A glutamine on a target helix, flanked by methionine, leucine and arginine side chains, sat at the centre of this site on the CoA-binding protein from Helicobacter sp. MIT 05-5293. A 63-residue minibinder lay against it, mainly through its strands. All structures and binding effects described here were model predictions, and experiments might show something different.

Target sequence: MTTALLDAKILAIYGLSPNETKPSHIVSRYMQQKGYQIVPIYPKGESVLGEKIHTNLQSVIESQGRIDILVVFRQSSAVMRVAQEVLALPKGSIKGVWLQEGIKDENAKNMLEKAGIWVIEDCCIKKYYDYLQNHKEHLS

Starting binder: QPPEDWVEKVVIVKDKDGNLVSSKRYFREGEDQNVDLYEFVAYYVFEKDGYIYYRFYYREKEQ

Predicted complex (target, then binder):
Amino acid sequence: MTTALLDAKILAIYGLSPNETKPSHIVSRYMQQKGYQIVPIYPKGESVLGEKIHTNLQSVIESQGRIDILVVFRQSSAVMRVAQEVLALPKGSIKGVWLQEGIKDENAKNMLEKAGIWVIEDCCIKKYYDYLQNHKEHLS
Amino acid sequence: QPPEDWVEKVVIVKDKDGNLVSSKRYFREGEDQNVDLYEFVAYYVFEKDGYIYYRFYYREKEQ
């Protein structure tokens, strides 16, 4: 789990707002500055953070082949729909799903985990990255 | 038996190797993102003849 973020290179961001004041934008820019490739998913617009906006996860996988982590900035009531998109992908398309602060869905988590896809709930990926960087001497 | 007011709105079928065989959504365009019309209730998984079926049930929200 903890090594999954450190080993990851490609983060698809479900709900990456072009609005620079939104948490999805702030967190994604931060992770991009740390060297992660960001692949935005958003219902409208052409680009954000210098990357093409995809309107759905299938389009991301058609373009990228696979990603490491799907980071989700959608309200909990939308998580099952996102999980269904994930389940409908070719096997191996995504290693894990990361639900940001305040976001969880036990049914979606159980479904994806049984399909071999790990799920983190209610966790800010930026804060967790910072934690790992501040404690990397203790990870070995 | 699922209750009569549950409707099957999504069916995903995979083969034994985990490859997608079929993904069907029975919502009108945009409707599955509208939380005012339907709510997710449950999903079931079963295997038959080398396929894995994921069946998702919803119900209409009371107005």

That glutamine was the target's Q84. At the start, binder V10, I12 and F56 rested against it, while binder R25 and Y58 hydrogen-bonded to it. Each step below changed the binder and was compared with the best design so far.

The first step, D17Q, left predicted binding essentially unchanged. This loop residue hydrogen-bonded to target K91 through its backbone, which glutamine did as readily as aspartate. The starting design was kept.

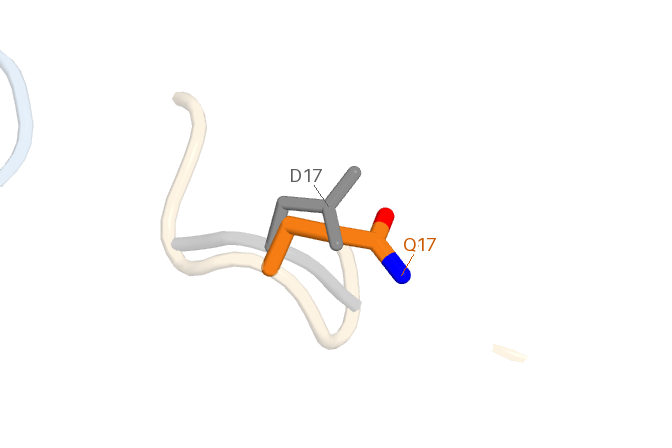
D17Q is shown with no target residue near enough to draw; in the close-ups, old side chains are gray, new ones orange and target residues blue. Each close-up shows one of several predicted models, with close polar atoms joined by dashes; some don't hold up in repeat predictions, and the text doesn't count them.

With K14G + F40Y + F56W, predicted binding was greatly reduced. K14, on the first strand, had touched target L87 and hydrogen-bonded to its backbone, which depended on a reach that glycine lacks. F40, on the third strand, had lain against target M80 and N107, and F56, on the fourth, against M80, Q84 and M111. The variant had no reliable placement, and the loss could not be assigned to one change.

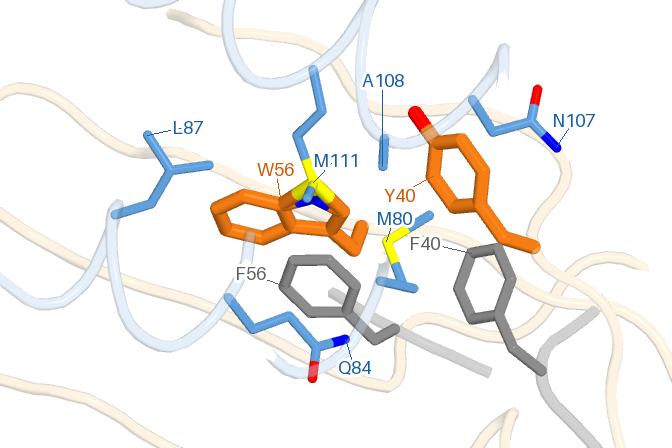
F56W and F40Y are shown with target M80, Q84, L87, N107, A108 and M111.

F27L made no real difference to the modelled interface. Neither side chain at this second-strand position stayed in touch with the target. Binder K14 picked up a hydrogen bond to the backbone of target L89, but the change was not kept.

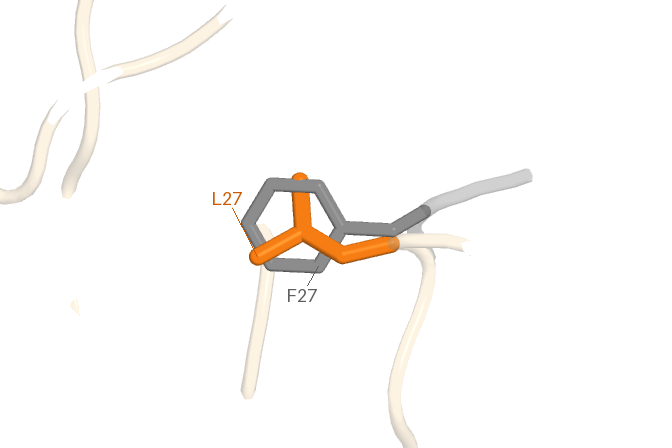
F27L is shown, with no target residue close enough to draw.

The F56L variant was predicted to bind far more weakly. The phenylalanine had covered target M80, Q84 and M111, whereas with leucine the model could not place the binder confidently. Leucine is also nonpolar, so the size and flat face of the ring were probably what mattered.

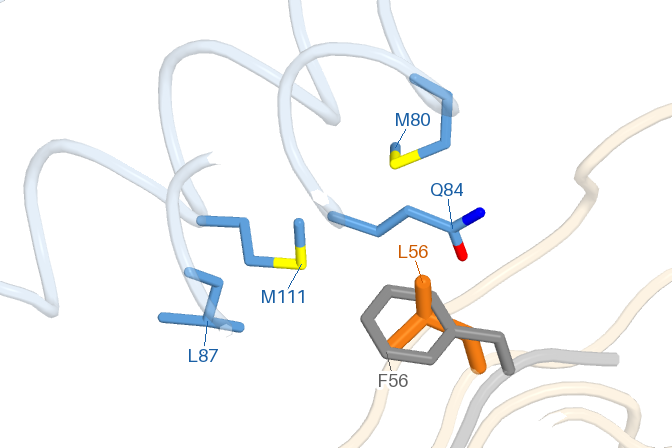
F56L is shown with target M80, Q84, L87 and M111.

K14L + L20I + F56L caused the modelled interface to deteriorate sharply, leaving no dependable pose. Leucine at 14 could not donate lysine's hydrogen bond to target L87, and isoleucine reshaped a loop residue that had touched target A88. F56L had been as damaging alone, so little could be learned about the other two changes.

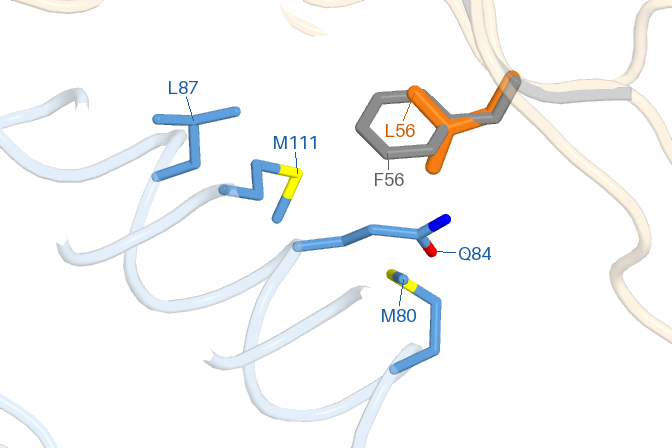
F56L is shown with target M80, Q84, L87 and M111, the variant laid onto the earlier design's pose.

For K14R + R55T + Y58W, predicted binding was greatly improved. R14 hydrogen-bonded to the backbones of target L87 and L89, where the helix gives way to a loop. Arginine's broad, charged tip is well suited to the carbonyls exposed at such a helix end. W58, on the fourth strand, kept the hydrogen bond to target Q84 and also lay against M80, R81 and Q84. Position 55 had no lasting target contact in either form.

Elsewhere, binder E8 formed a salt bridge with target R81, and binder I12 and L20 reached target A88 and L89 respectively, while binder R25 lost its bond to Q84. The three changes could not be credited separately, and were carried forward together as the best design so far.

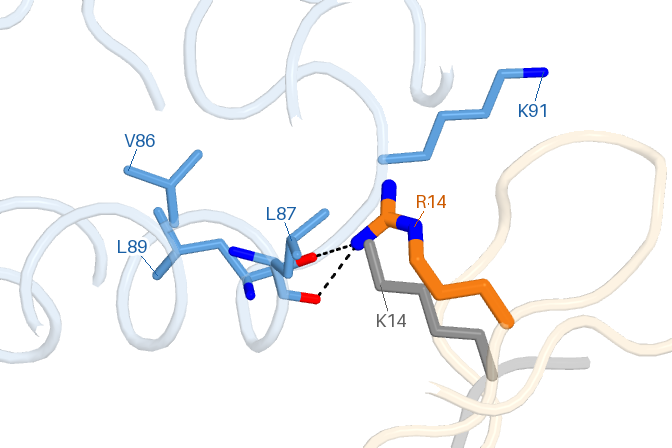
K14R is shown with target V86, L87, L89 and K91.

Predicted binding stayed about the same with F46E, which was not kept. This third-strand position made no steady contact with the target before or after, probably explaining why a charge could replace a ring.

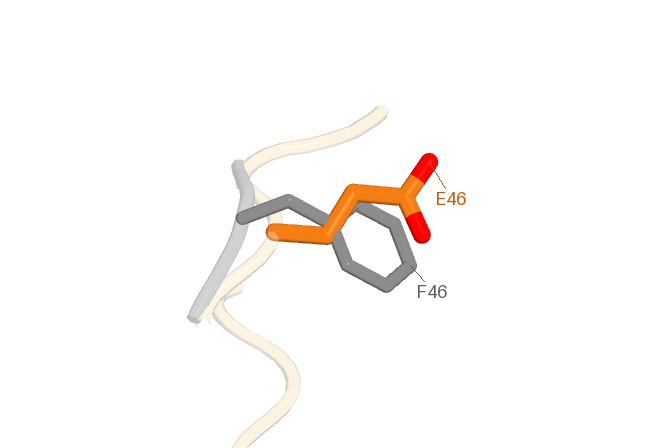
F46E is shown, with no target residue within drawing distance.

G18F likewise left predicted binding unchanged. The loop glycine had only grazed target K91, whereas phenylalanine reached K114 and A115. Binder R14 also settled against target L87, and binder L20 against P90. The contacts did not explain why this extra packing brought no gain, and glycine stayed.

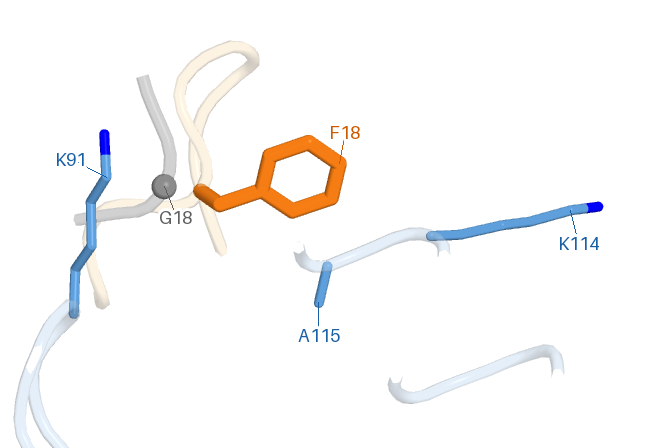
G18F is shown with target K91, K114 and A115.

W58D was predicted to bind more weakly. Aspartate formed a salt bridge with target R81, but gave up tryptophan's packing on M80, R81 and Q84 and its hydrogen bond to Q84. Binder E8 and V35 also lost their contacts with R81. The new charge pair apparently replaced an existing one without making up for the missing ring.

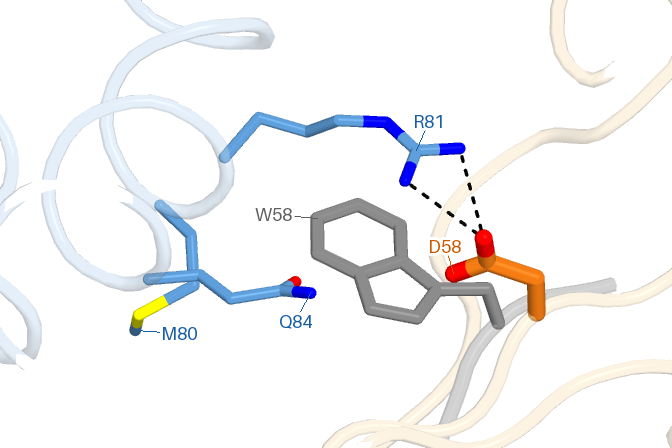
W58D is shown with target M80, R81 and Q84.

The modelled interface deteriorated severely with D17G + Y54Q + W58E, and no trustworthy pose emerged. D17 had bonded to target K91 through its backbone, Y54 on the fourth strand had covered L87 and M111, and W58 had covered M80, R81 and Q84. Trading two aromatic rings for polar side chains plausibly stripped away too much packing, though no change was isolated.

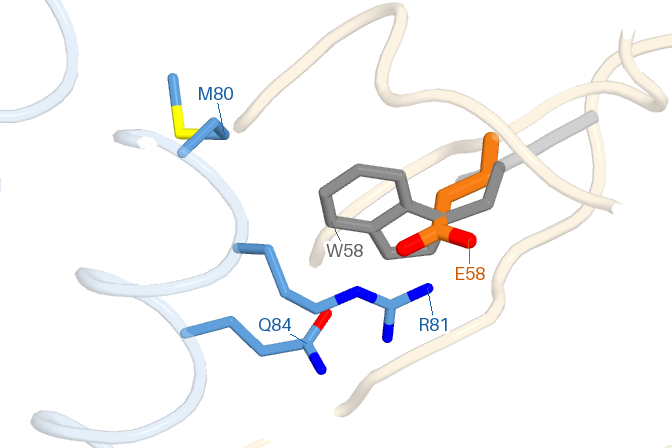
W58E is shown with target M80, R81 and Q84, the variant superposed on the earlier design's pose.

W58Y, a return to the starting residue, improved predicted binding. Tyrosine still rested on target R81 and hydrogen-bonded to Q84, though it no longer packed on M80 or Q84. Binder S23 now met target A88, and binder V35 exchanged its packing on R81 for a backbone hydrogen bond. The smaller ring may have let the binder seat better. This became the best design so far, retaining K14R + R55T.

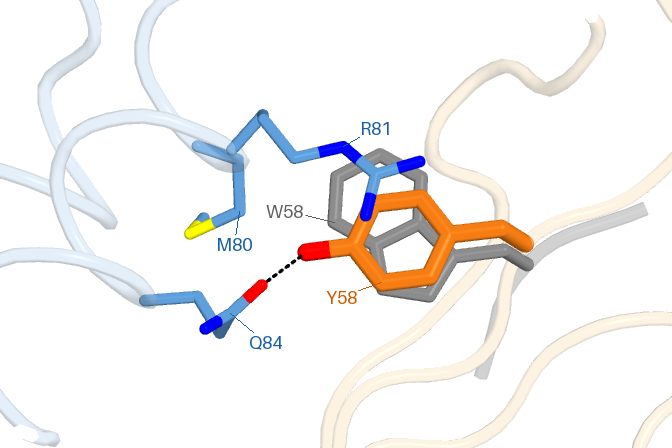
W58Y is shown with target M80, R81 and Q84.

With Y43A, predicted binding was about level. The third-strand tyrosine had spanned target M80, N107 and M111, while alanine touched only M111. Binder V45 came against target M111 and K114, and binder I52 against K114, perhaps compensating. Tyrosine was retained.

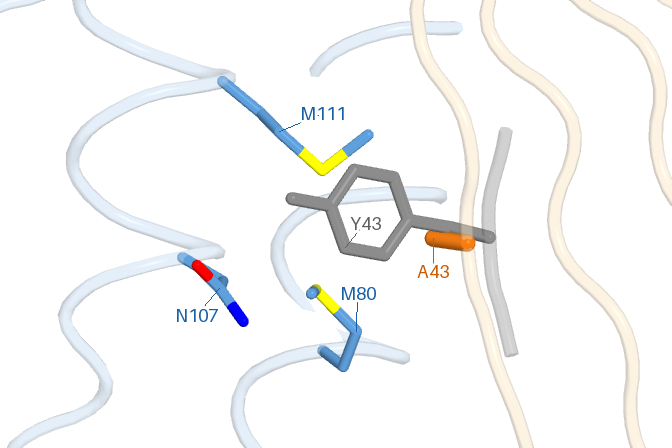
Y43A is shown with target M80, N107 and M111.

R14E + F40M + F56N reduced predicted binding drastically, and the binder could no longer be positioned with confidence. Glutamate could not donate arginine's hydrogen bonds to the backbones of target L87 and L89. Methionine replaced a ring lying on target M80, and asparagine put a small polar group where F56 had covered M80, Q84, L87 and M111. Any of these could have contributed.

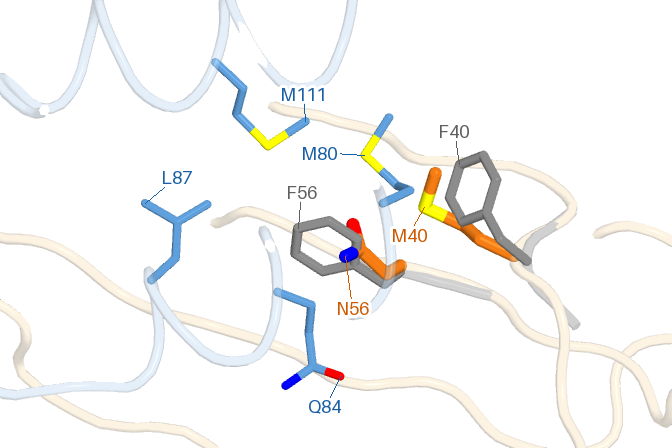
F56N and F40M are shown with target M80, Q84, L87 and M111, the variant laid onto the earlier design's pose.

F56W on its own reduced predicted binding. Tryptophan touched the same target residues as phenylalanine: M80, Q84, L87 and M111. However, binder I12 lost contact with target Q84, L20 with L89, and S23 with A88. The bulkier ring may have held its neighbours off the surface, which, together with F56L, suggested a narrow size preference.

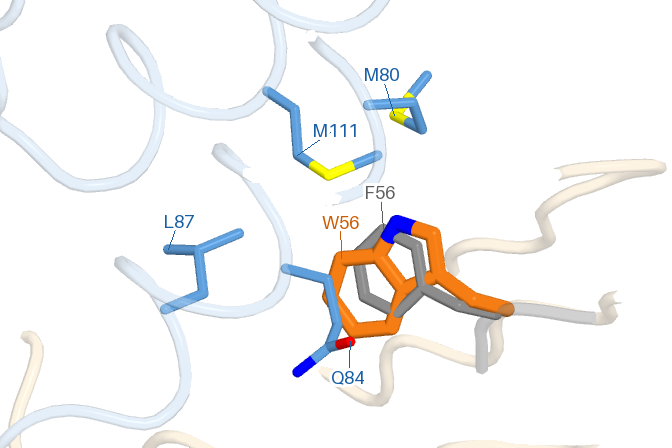
F56W is shown with target M80, Q84, L87 and M111.

The I12M + N19E + Y58V variant was predicted to bind much more weakly. M12, on the first strand, kept target L87 and A88 but lost Q84, while E19 in the loop moved into fuller contact with target K91. V58 scarcely reached target R81 and could not hydrogen-bond to Q84. Binder V10 also left Q84, and binder E8 lost its salt bridge, though binder V45 and Y54 made new contacts with target M111. The uncovering of Q84 was a plausible cause, but no single change could be blamed.

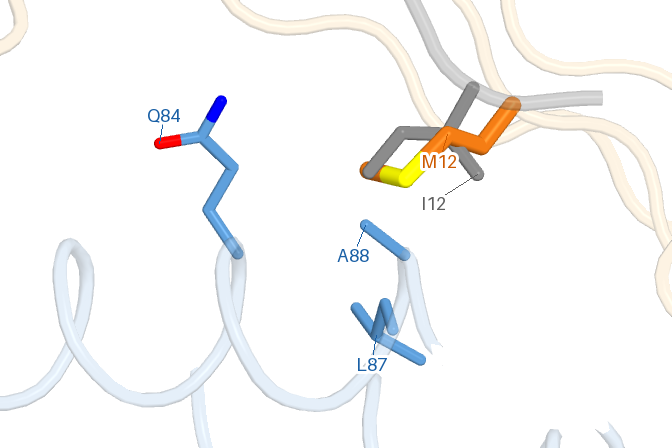
I12M is shown with target Q84, L87 and A88.

Under G18R + V35E + F56Y, predicted binding fell steeply, and the binder adopted a different pose. Y56 left the patch around target M80 and L87 to lie on R29, Q32 and Q33, hydrogen-bonding to Q32. R18 touched target Q37 and formed a salt bridge with E51, where glycine had grazed K91. E35 only brushed target K34, whereas valine's backbone had bonded to R81. The added charges or the hydroxyl might have disfavored the original site, but their effects were not separated.

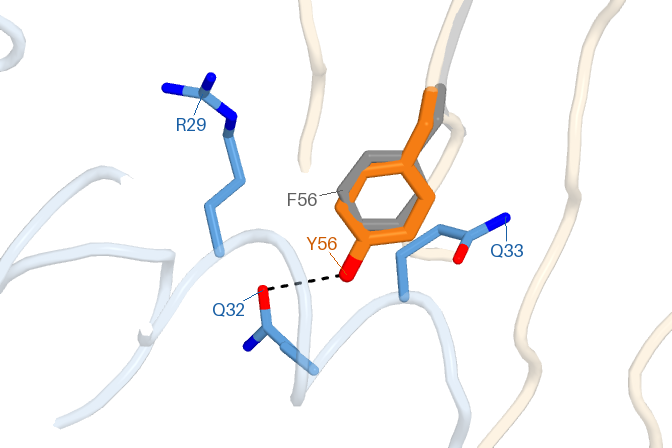
F56Y is shown with target R29, Q32 and Q33, the old binder laid onto the new pose.

The best design overall came from the W58Y step and differed from the start only by K14R + R55T. It had a confidently modelled interface and was predicted to bind far more tightly. Since position 55 made no steady target contact, R14 was the likelier source of the gain, although neither change was tried alone.

Final binder: QPPEDWVEKVVIVRDKDGNLVSSKRYFREGEDQNVDLYEFVAYYVFEKDGYIYYTFYYREKEQ

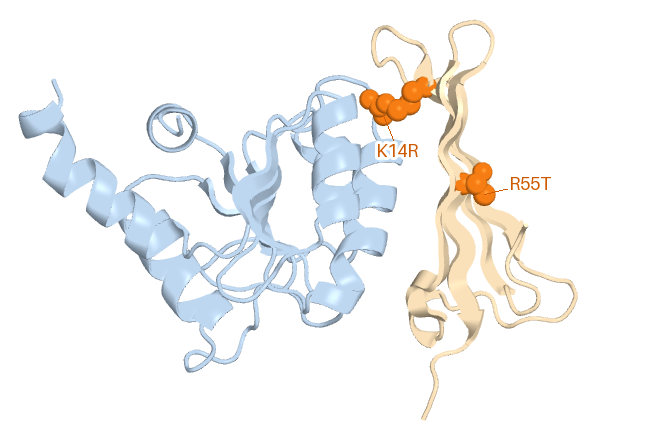
The whole final complex is shown with the target pale blue, the binder pale orange and the side chains that differ from the start as orange spheres.

For this target, the predictions favored phenylalanine at binder position 56, covering target M80, Q84, L87 and M111. At 58 they favored tyrosine, resting on target R81 and hydrogen-bonding to Q84. The best designs had arginine at 14, donating to the backbones of target L87 and L89. Binder V10, I12, L20, F40 and Y54 supplied the surrounding packing, and binder E8 and E47 paired with target R81 and K114, though none of these was tested singly. Individual changes at binder positions 17, 18, 27, 43 and 46 made little difference. The predictions argued against a smaller or bulkier side chain at 56, and against trading the ring at 58 for an acid, even one that paired with target R81.